# Interface replacements in a minibinder against a Paenibacillus FRG domain-containing protein

The target was an FRG domain-containing protein from Paenibacillus, possibly a single domain of it. Its site combined hydrophobic side chains from helices, strands and loops with polar loop residues.

Target sequence: MAFSEELINFLNDVQAFQQTHMPYQLWYRGQGVDKPLNSGLFRLNITSLEELKNLERNAYFMFRNLGQPLLKKETDFELLNIMQHHGVKTRLLDWTPSLLIAIYFALEEADSPVLWLLSPNKMNKILINEDSIPTPPFNMSYENAISNHEVILNSVAIHPTRNSPRQSVQQGFFTIQSDNQVPLELEHNELLTKSGSLKKILINETLKQDLKWYLQLNSVNYFSVYPDLEGLSRHINKFVFRS

Starting 74-residue minibinder: MFFAKITIKQFKLLYMGMEGDDPNAKPPLGITKELSLLKYKAFVKHYKKSDDYDKKELKKFEKQFKKHFKKNYD

A model of the two together, with the target as the first chain:
């Protein structure tokens, strides 16, 4: 069976983007709806930056203080990562190094699915004059920045904080959205897109069907993405009972 | 200030929408009057402590910023 032209063109587009950015690892983000690249915090549509940052600060310290019995002394970026993982609204956006996982997320309950491609090294070179991706331990503190009402000057790609042994494969990579309150693809007069650091691929209906088949071919399903008993149960219900 | 090691040229491009010394540059989307001033102050504070500090370049930049700020927000 031959691969469809739409699937081949899609894979060639991804490969072309990868070739441009070698030897650096690309990051991917799949979205079921063609919505702007906003973090949960900045999707609140709160126009007052002061009000928004007060809410951000309150959420952080509320999580740290009330969550103490459930945490292991995580602070700063470690805590922010945990907050994001559990669905608290933060200035983080999730990215994955796996094209297949990003495709899965784009097709999950998809209406107008899109795939975003990011070169995090080129993004950081442009936005922070550094072609590496900051990793823990960081030489600056998120907690201090929000406590002192500091301006978060620029968006940046970062690696997650060091995981405990019980962290799952669900950990991805992050971009931190700046105080500009603007979607990543629109920020700085669309500089990331214009520079070739960020690319959007629309997934039309034909390609959507081809990609569903491609995921099945590669055994990518709910359980492979969420490898716990809840994920397995959902996979069994869908696969066996077609529900 | 968050991971900011940017140059004066980069500040002008990112936060003033200014390529080169274009006197007609307009601020990018989302850079309000208040935010522009906050980012400027944070940048200047950082720049003065950097290894790249150049007093003459800073004075030139401050003049450019003040002119741009007045033109676009006043």
């Amino acid at each position: 069976m031959a691969f469809s032209e739409e699937l081949i063109n899609f894979l060639n587009d991804v490969q072309a983007f990868q070739q441009t950015h070698m030897p650096y690892q690309l990051w991917y983000r799949g979205q079921g709806v063609d919505k702007p690249l906003n973090s949960g915090l900045f999707r609140l549509n709160i126009t007052s930056l002061e009000e928004l940052k007060n809410l951000e600060r309150n959420a952080y310290f509320m999580f740290r203080n009330l969550g103490q019995p459930l945490l292991k002394k995580e602070t700063d970026f470690e805590l922010l990562n945990i907050m994001q993982h559990h669905g608290v609204k933060t200035r983080l956006l999730d990215w994955t190094p796996s094209l297949l996982i990003a495709i899965y997320f784009a097709l999950e309950e998809a209406d107008s699915p899109v795939l975003w491609l990011l070169s995090p090294n080129k993004m950081n070179k442009i936005l922070i004059n550094e072609d590496s991706i900051p990793t823990p331990p960081f030489n600056m503190s998120y907690e201090n920045a929000i406590s002192n009402h500091e301006v978060i000057l620029n968006s940046v790609a970062i690696h997650p904080t060091r995981n405990s042994p019980r962290q799952s494969v669900q950990q991805g990579f992050f971009t931190i959205q700046s105080d500009n309150q603007v979607p990543l693809e629109l920020e700085h007069n669309e500089l990331l897109t214009k520079s070739g650091s960020l690319k959007k691929i629309l997934i039309n209906e034909t390609l959507k069907q081809d990609l569903k088949w491609y995921l099945q071919l590669n055994s990518v399903n709910y359980f492979s993405v969420y490898p716990d008993l809840e994920g397995l149960s959902r996979h069994i219900n869908k696969f066996v009972f077609r529900s | 200030m968050f991971f900011a090691k940017i140059t004066i040229k980069q500040f002008k491009l990112l936060y003033m929408g200014m390529e080169g010394d274009d006197p007609n540059a307009k601020p990018p989307l989302g850079i309000t009057k208040e935010l522009s001033l906050l980012k400027y102050k944070a940048f200047v504070k950082h720049y003065k402590k950097s290894d790249d500090y150049d007093k003459k370049e800073l004075k030139k930049f401050e003049k450019q910023f003040k002119k741009h700020f007045k033109k676009n927000y006043d």

All structures were computed rather than measured, so every effect on binding is a prediction. Each variant was made from the current lead, initially the starting design, and only improvements were carried forward.

## F3->M

In this model, F3->M appeared to leave the binder no better or worse at binding. In the binder's N-terminal loop, F3 had rested against a hydrophobic target patch including F77, F138 and V156. M3 met target L153 instead, while binder Y15 stopped packing there. The contacts did not explain why leaving the patch cost so little.

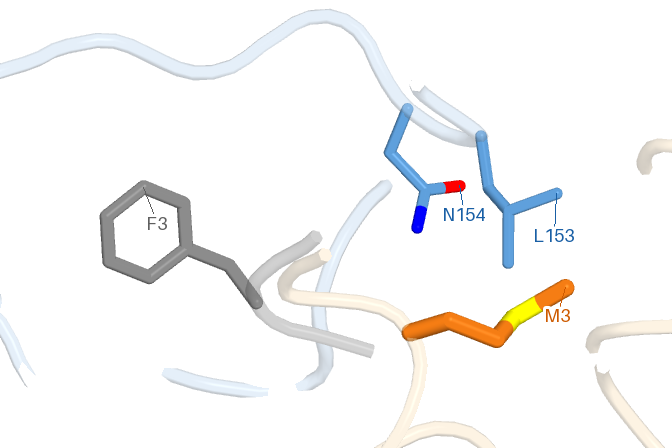
F3->M near target L153 and N154, with the old binder laid onto the new pose, the old side chain gray, the new one orange and target residues blue. These views use one predicted model apiece and draw its polar contacts as dashes; the text goes by what most predictions agree on, which may be fewer bonds.

## L35->W

The L35->W variant was predicted to be far less able to bind. L35, in the binder's second helix, had lain against target D179. With tryptophan the binder could not be placed reliably, perhaps because the large ring did not fit.

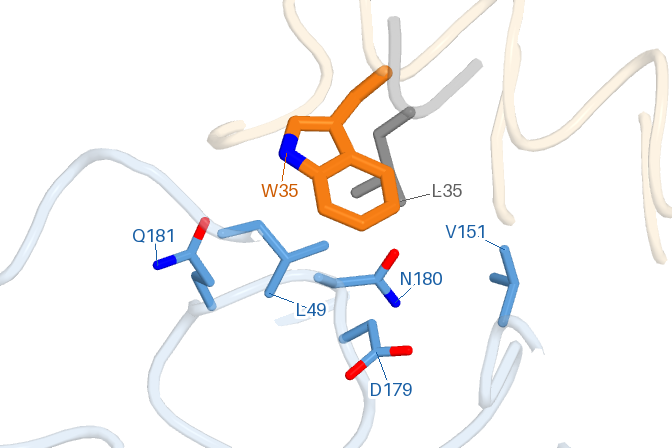
L35->W beside target L49, V151, D179 and N180.

## L35->S

When L35->S was introduced into the current lead, predicted binding declined sharply. Serine made no lasting target contact, binder L13 left target L191, and binder K39 lost its hydrogen bond to the target L153 backbone. A small polar residue probably offered too little surface to seat the helix.

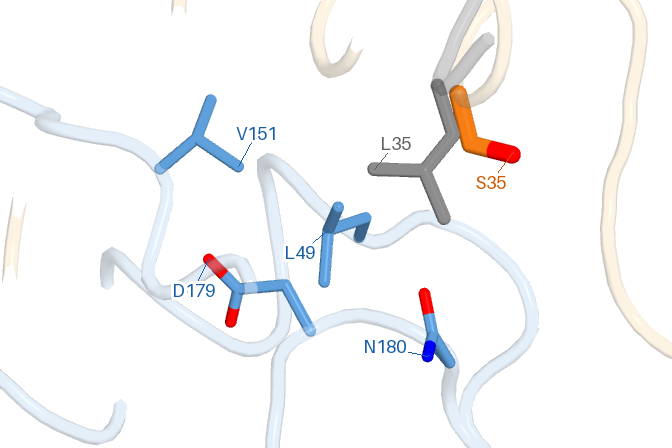
L35->S with target L49, V151, D179 and N180.

## L13->E and G17->N

In silico, affinity with L13->E and G17->N fell far below that of the current lead. Binder L13, in the first helix, had contacted target L191, and binder loop residue G17 had grazed target N189. No reliable complex emerged. Either a charge beside leucine or the loss of glycine's flexibility could have been responsible.

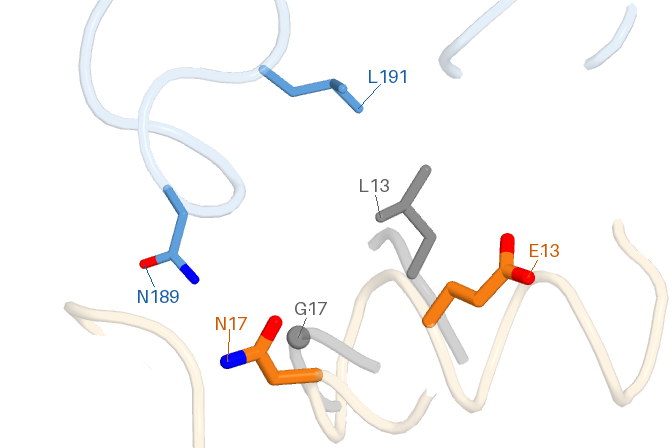
L13->E and G17->N near target N189 and L191.

## F2->Q and F3->M

In this model, F2->Q with F3->M appeared to leave the binder worse at binding. Binder F2 had nestled among target F77, M140, Y142, I152 and I176, whereas Q2 reached only target N139, and M3 only target M140. Since F3->M alone was neutral, losing the ring at position 2 was the likelier cause, though the replacements may have interacted.

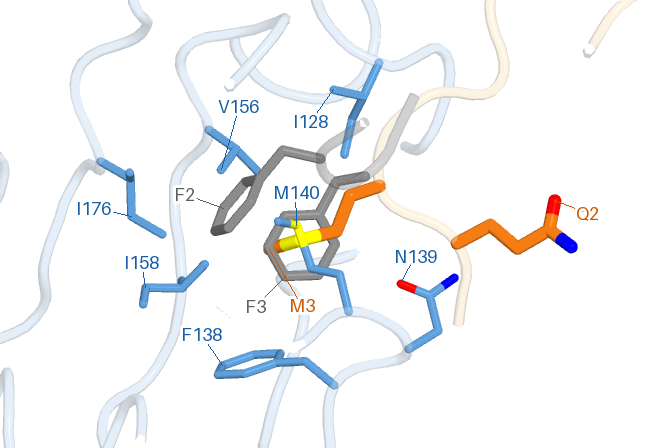
F2->Q and F3->M with target residues including F138, N139, M140 and I176.

## I6->Q and L38->A

The variant carrying I6->Q and L38->A was predicted to be better able to bind, and became the current lead. Binder loop residue Q6 kept isoleucine's contact with target I128 and added hydrogen bonds to target N154 and the L127 backbone. In the binder's second helix, A38 still met target V151. Binder F2 and F3 lost some packing, and neither replacement could be credited alone.

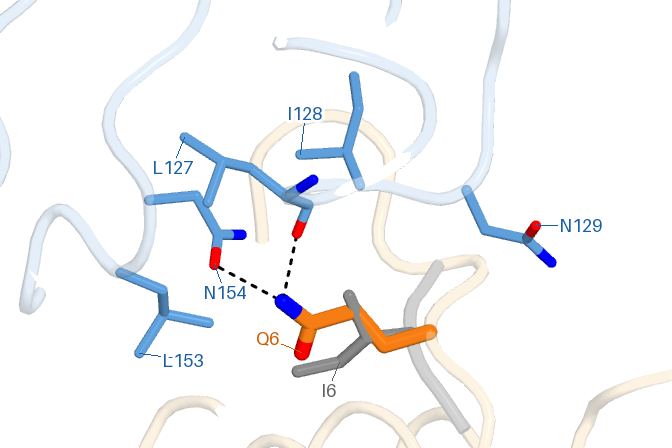
I6->Q beside target L127, I128 and N154.

## A38->P

When A38->P was introduced, predicted binding dropped steeply. Alanine had touched target V151, but proline yielded no dependable bound arrangement. Lacking a backbone amide hydrogen, it probably disrupted the binder's second helix.

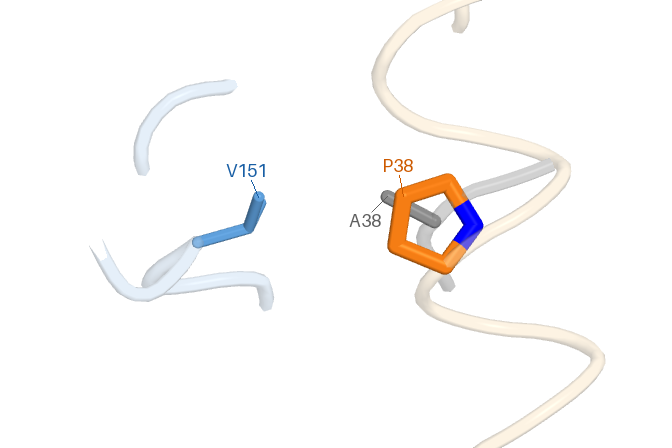
A38->P next to target V151.

## L35->V

In silico, the L35->V variant's affinity declined relative to the current lead. Leucine had pressed against target L49 and D179, while valine only brushed these and N180. Binder K5 also lost its backbone hydrogen bond to target N129. Hydrophobicity without leucine's reach seemed insufficient.

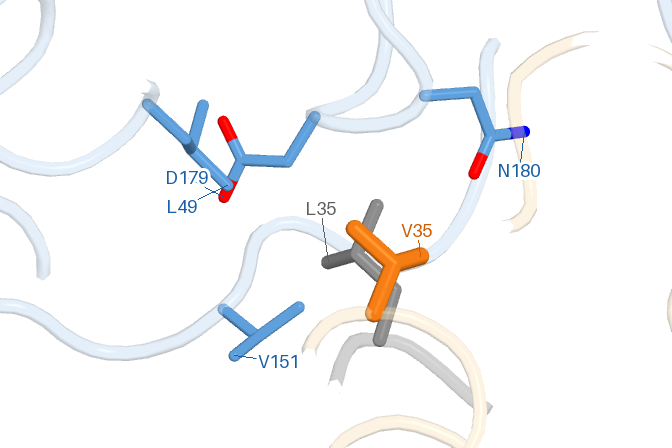
L35->V near target L49, D179 and N180.

## Y15->N and F69->Y

In this model, Y15->N with F69->Y appeared to leave the binder better at binding, and both were carried forward. In the binder's first helix, Y15 had hydrogen-bonded to target N154 and leaned on target H188, which N15 only skimmed. Binder L13 lost its packing against target L191, and position 69, in the third helix, made no persistent target contact before or after. The contacts did not account for the gain.

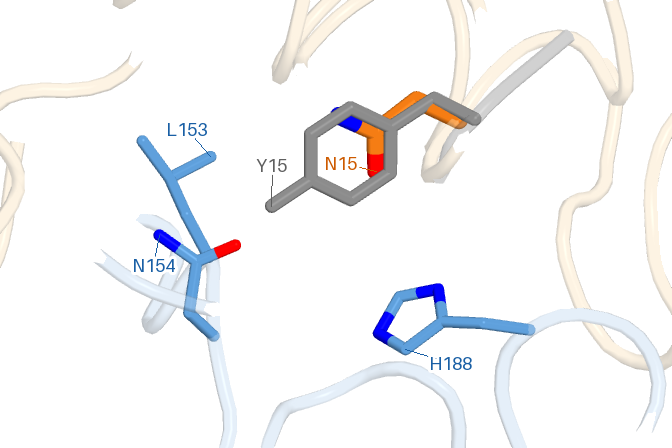
Y15->N with target L153, N154 and H188.

## Q6->I

The Q6->I variant was predicted to be better able to bind, and became the current lead. Restoring isoleucine traded hydrogen bonds with target N154 and the L127 backbone for nonpolar contact with target I128 and L153. Covering these side chains may have been worth more than bonds that water can also supply. This hinted that L38->A drove the earlier gain, although the binder had since changed.

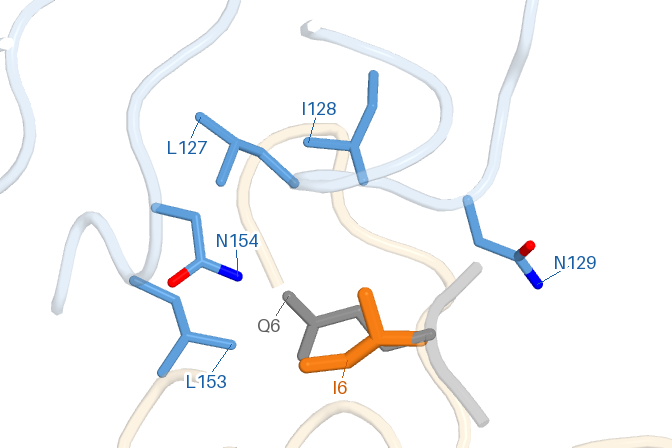
Q6->I among target L127, I128, L153 and N154.

## L29->I and A38->S

When L29->I and A38->S were introduced, predicted binding held steady, and neither was kept. Binder loop residue I29 retained target V182 but lost L186, while S38, like alanine, scarcely reached target V151. Both positions seemed to tolerate these modest changes.

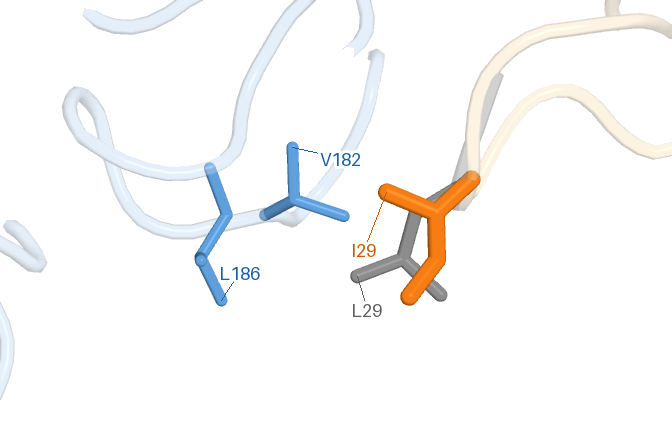
L29->I beside target V182 and L186.

## L14->V and L35->M

In silico, affinity with L14->V and L35->M declined greatly. In the binder's first helix, V14 kept its packing and backbone hydrogen bond with target H188 but no longer reached target L127. Binder M35 still met target D179, while binder L29 lost target V182. The shorter valine was a plausible cause, but methionine may also have contributed.

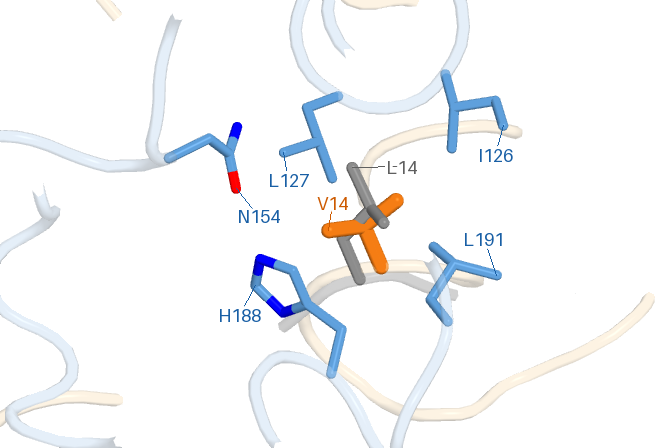
L14->V near target I126, L127, H188 and L191.

## L35->Y

In this model, L35->Y appeared to leave the binder far worse at binding. Where leucine had met only target D179, tyrosine also contacted L49 and N180 and hydrogen-bonded to D179 and N180. These richer contacts did not explain the loss, though the result fitted a preference for leucine's shape.

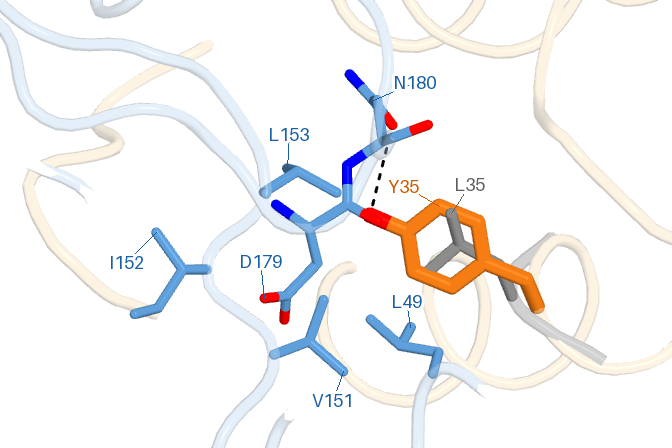
L35->Y among target residues including L49, D179 and N180.

## I6->M and K39->T

The variant with I6->M and K39->T was predicted to be much less able to bind. Binder M6 kept target L153 but lost I128. In the binder's second helix, T39 still touched target L153 but lacked lysine's hydrogen bonds to that residue's backbone and to target N180, presumably being too short. Either loss could have mattered, and new contacts elsewhere did not compensate.

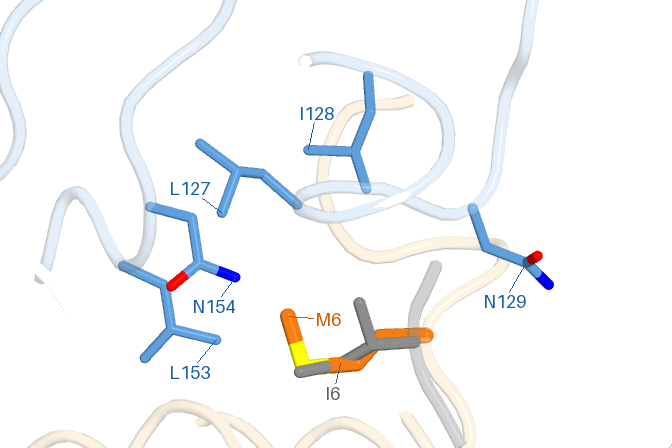
I6->M with target L127, I128 and L153.

## L13->P and L14->V

When L13->P and L14->V were introduced, predicted binding fell sharply. Binder L13 had only grazed target L191, whereas L14 had engaged target L127 and H188. No trustworthy complex was obtained. Proline may have distorted the first helix, compounding any cost of valine.

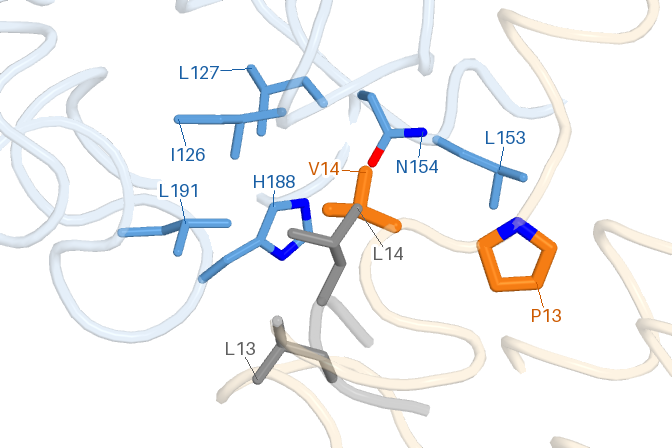
L13->P and L14->V near target L127, H188 and L191.

## F2->R and L29->F

In silico, affinity with F2->R and L29->F dropped far below that of the current lead. Binder R2 gave up phenylalanine's hydrophobic cluster and merely brushed target N139 and M140. Binder F29 kept target V182 but lost L186, and neighboring P28 left target N189. A charge probably suited the cluster poorly, although its effect was not isolated.

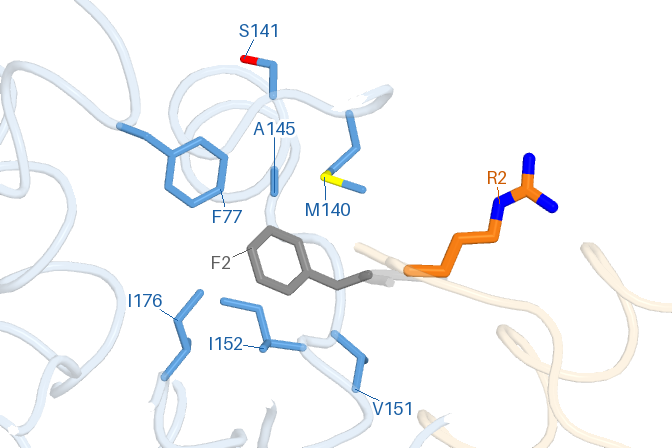
F2->R with target residues including F77, M140, I152 and I176.

## A4->V and L13->W

In this model, A4->V with L13->W appeared to leave binding about the same, and neither was kept. Binder loop residue V4 added target L153 to alanine's contact with I128, and binder W13 engaged target L191 more fully than leucine had. Extra nonpolar contact here brought no evident benefit.

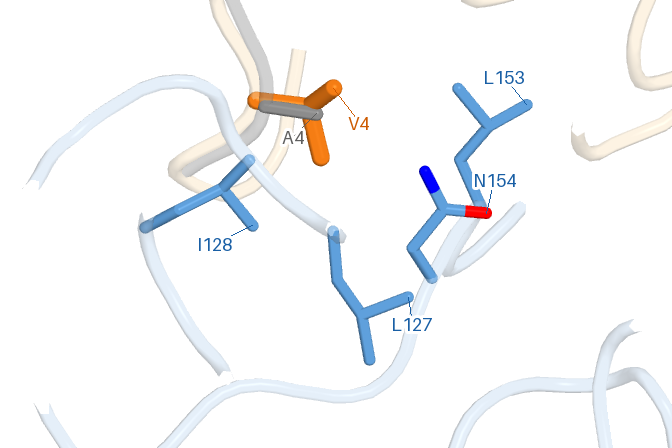
A4->V beside target I128 and L153.

## The final design: Y15->N, L38->A and F69->Y

The best design was the lead reached with Q6->I. It was predicted to bind far better than the start, and its interface was modeled with confidence.

Final sequence: MFFAKITIKQFKLLNMGMEGDDPNAKPPLGITKELSLAKYKAFVKHYKKSDDYDKKELKKFEKQFKKHYKKNYD

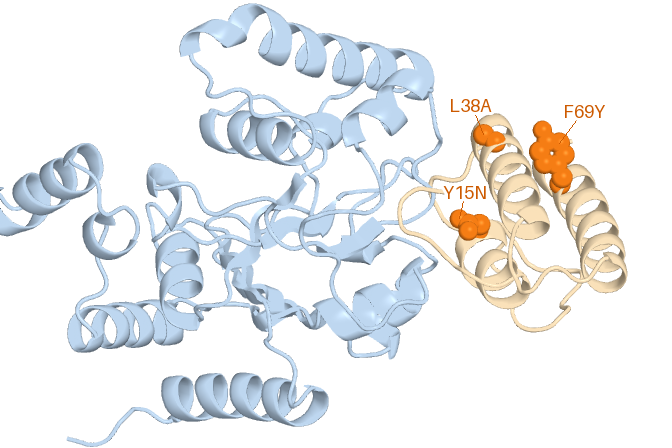
The final complex, with the target pale blue, the binder pale orange and the side chains changed by Y15->N, L38->A and F69->Y as orange spheres.

## What the predictions favored

The predictions favored a largely hydrophobic interface. Binder F2 lay among target F77, M140, Y142 and I176, with the more replaceable F3 alongside, and isoleucine at position 6 spanned target I128 and L153. Leucine appeared preferable at binder position 14, against target L127 and H188, as did lysine at 39 for hydrogen bonds to target N180 and the L153 backbone. The evidence at positions 2, 14 and 39 came only from paired replacements.

The clearest preference was for leucine at binder position 35, beside target D179, where smaller and aromatic residues both fared worse. Small residues at 38, an aliphatic residue at 29 and asparagine at 15 were compatible with good predicted binding. The predictions argued against proline in the interface helices, polar or charged residues at position 2, and assuming that more contacts make a better binder.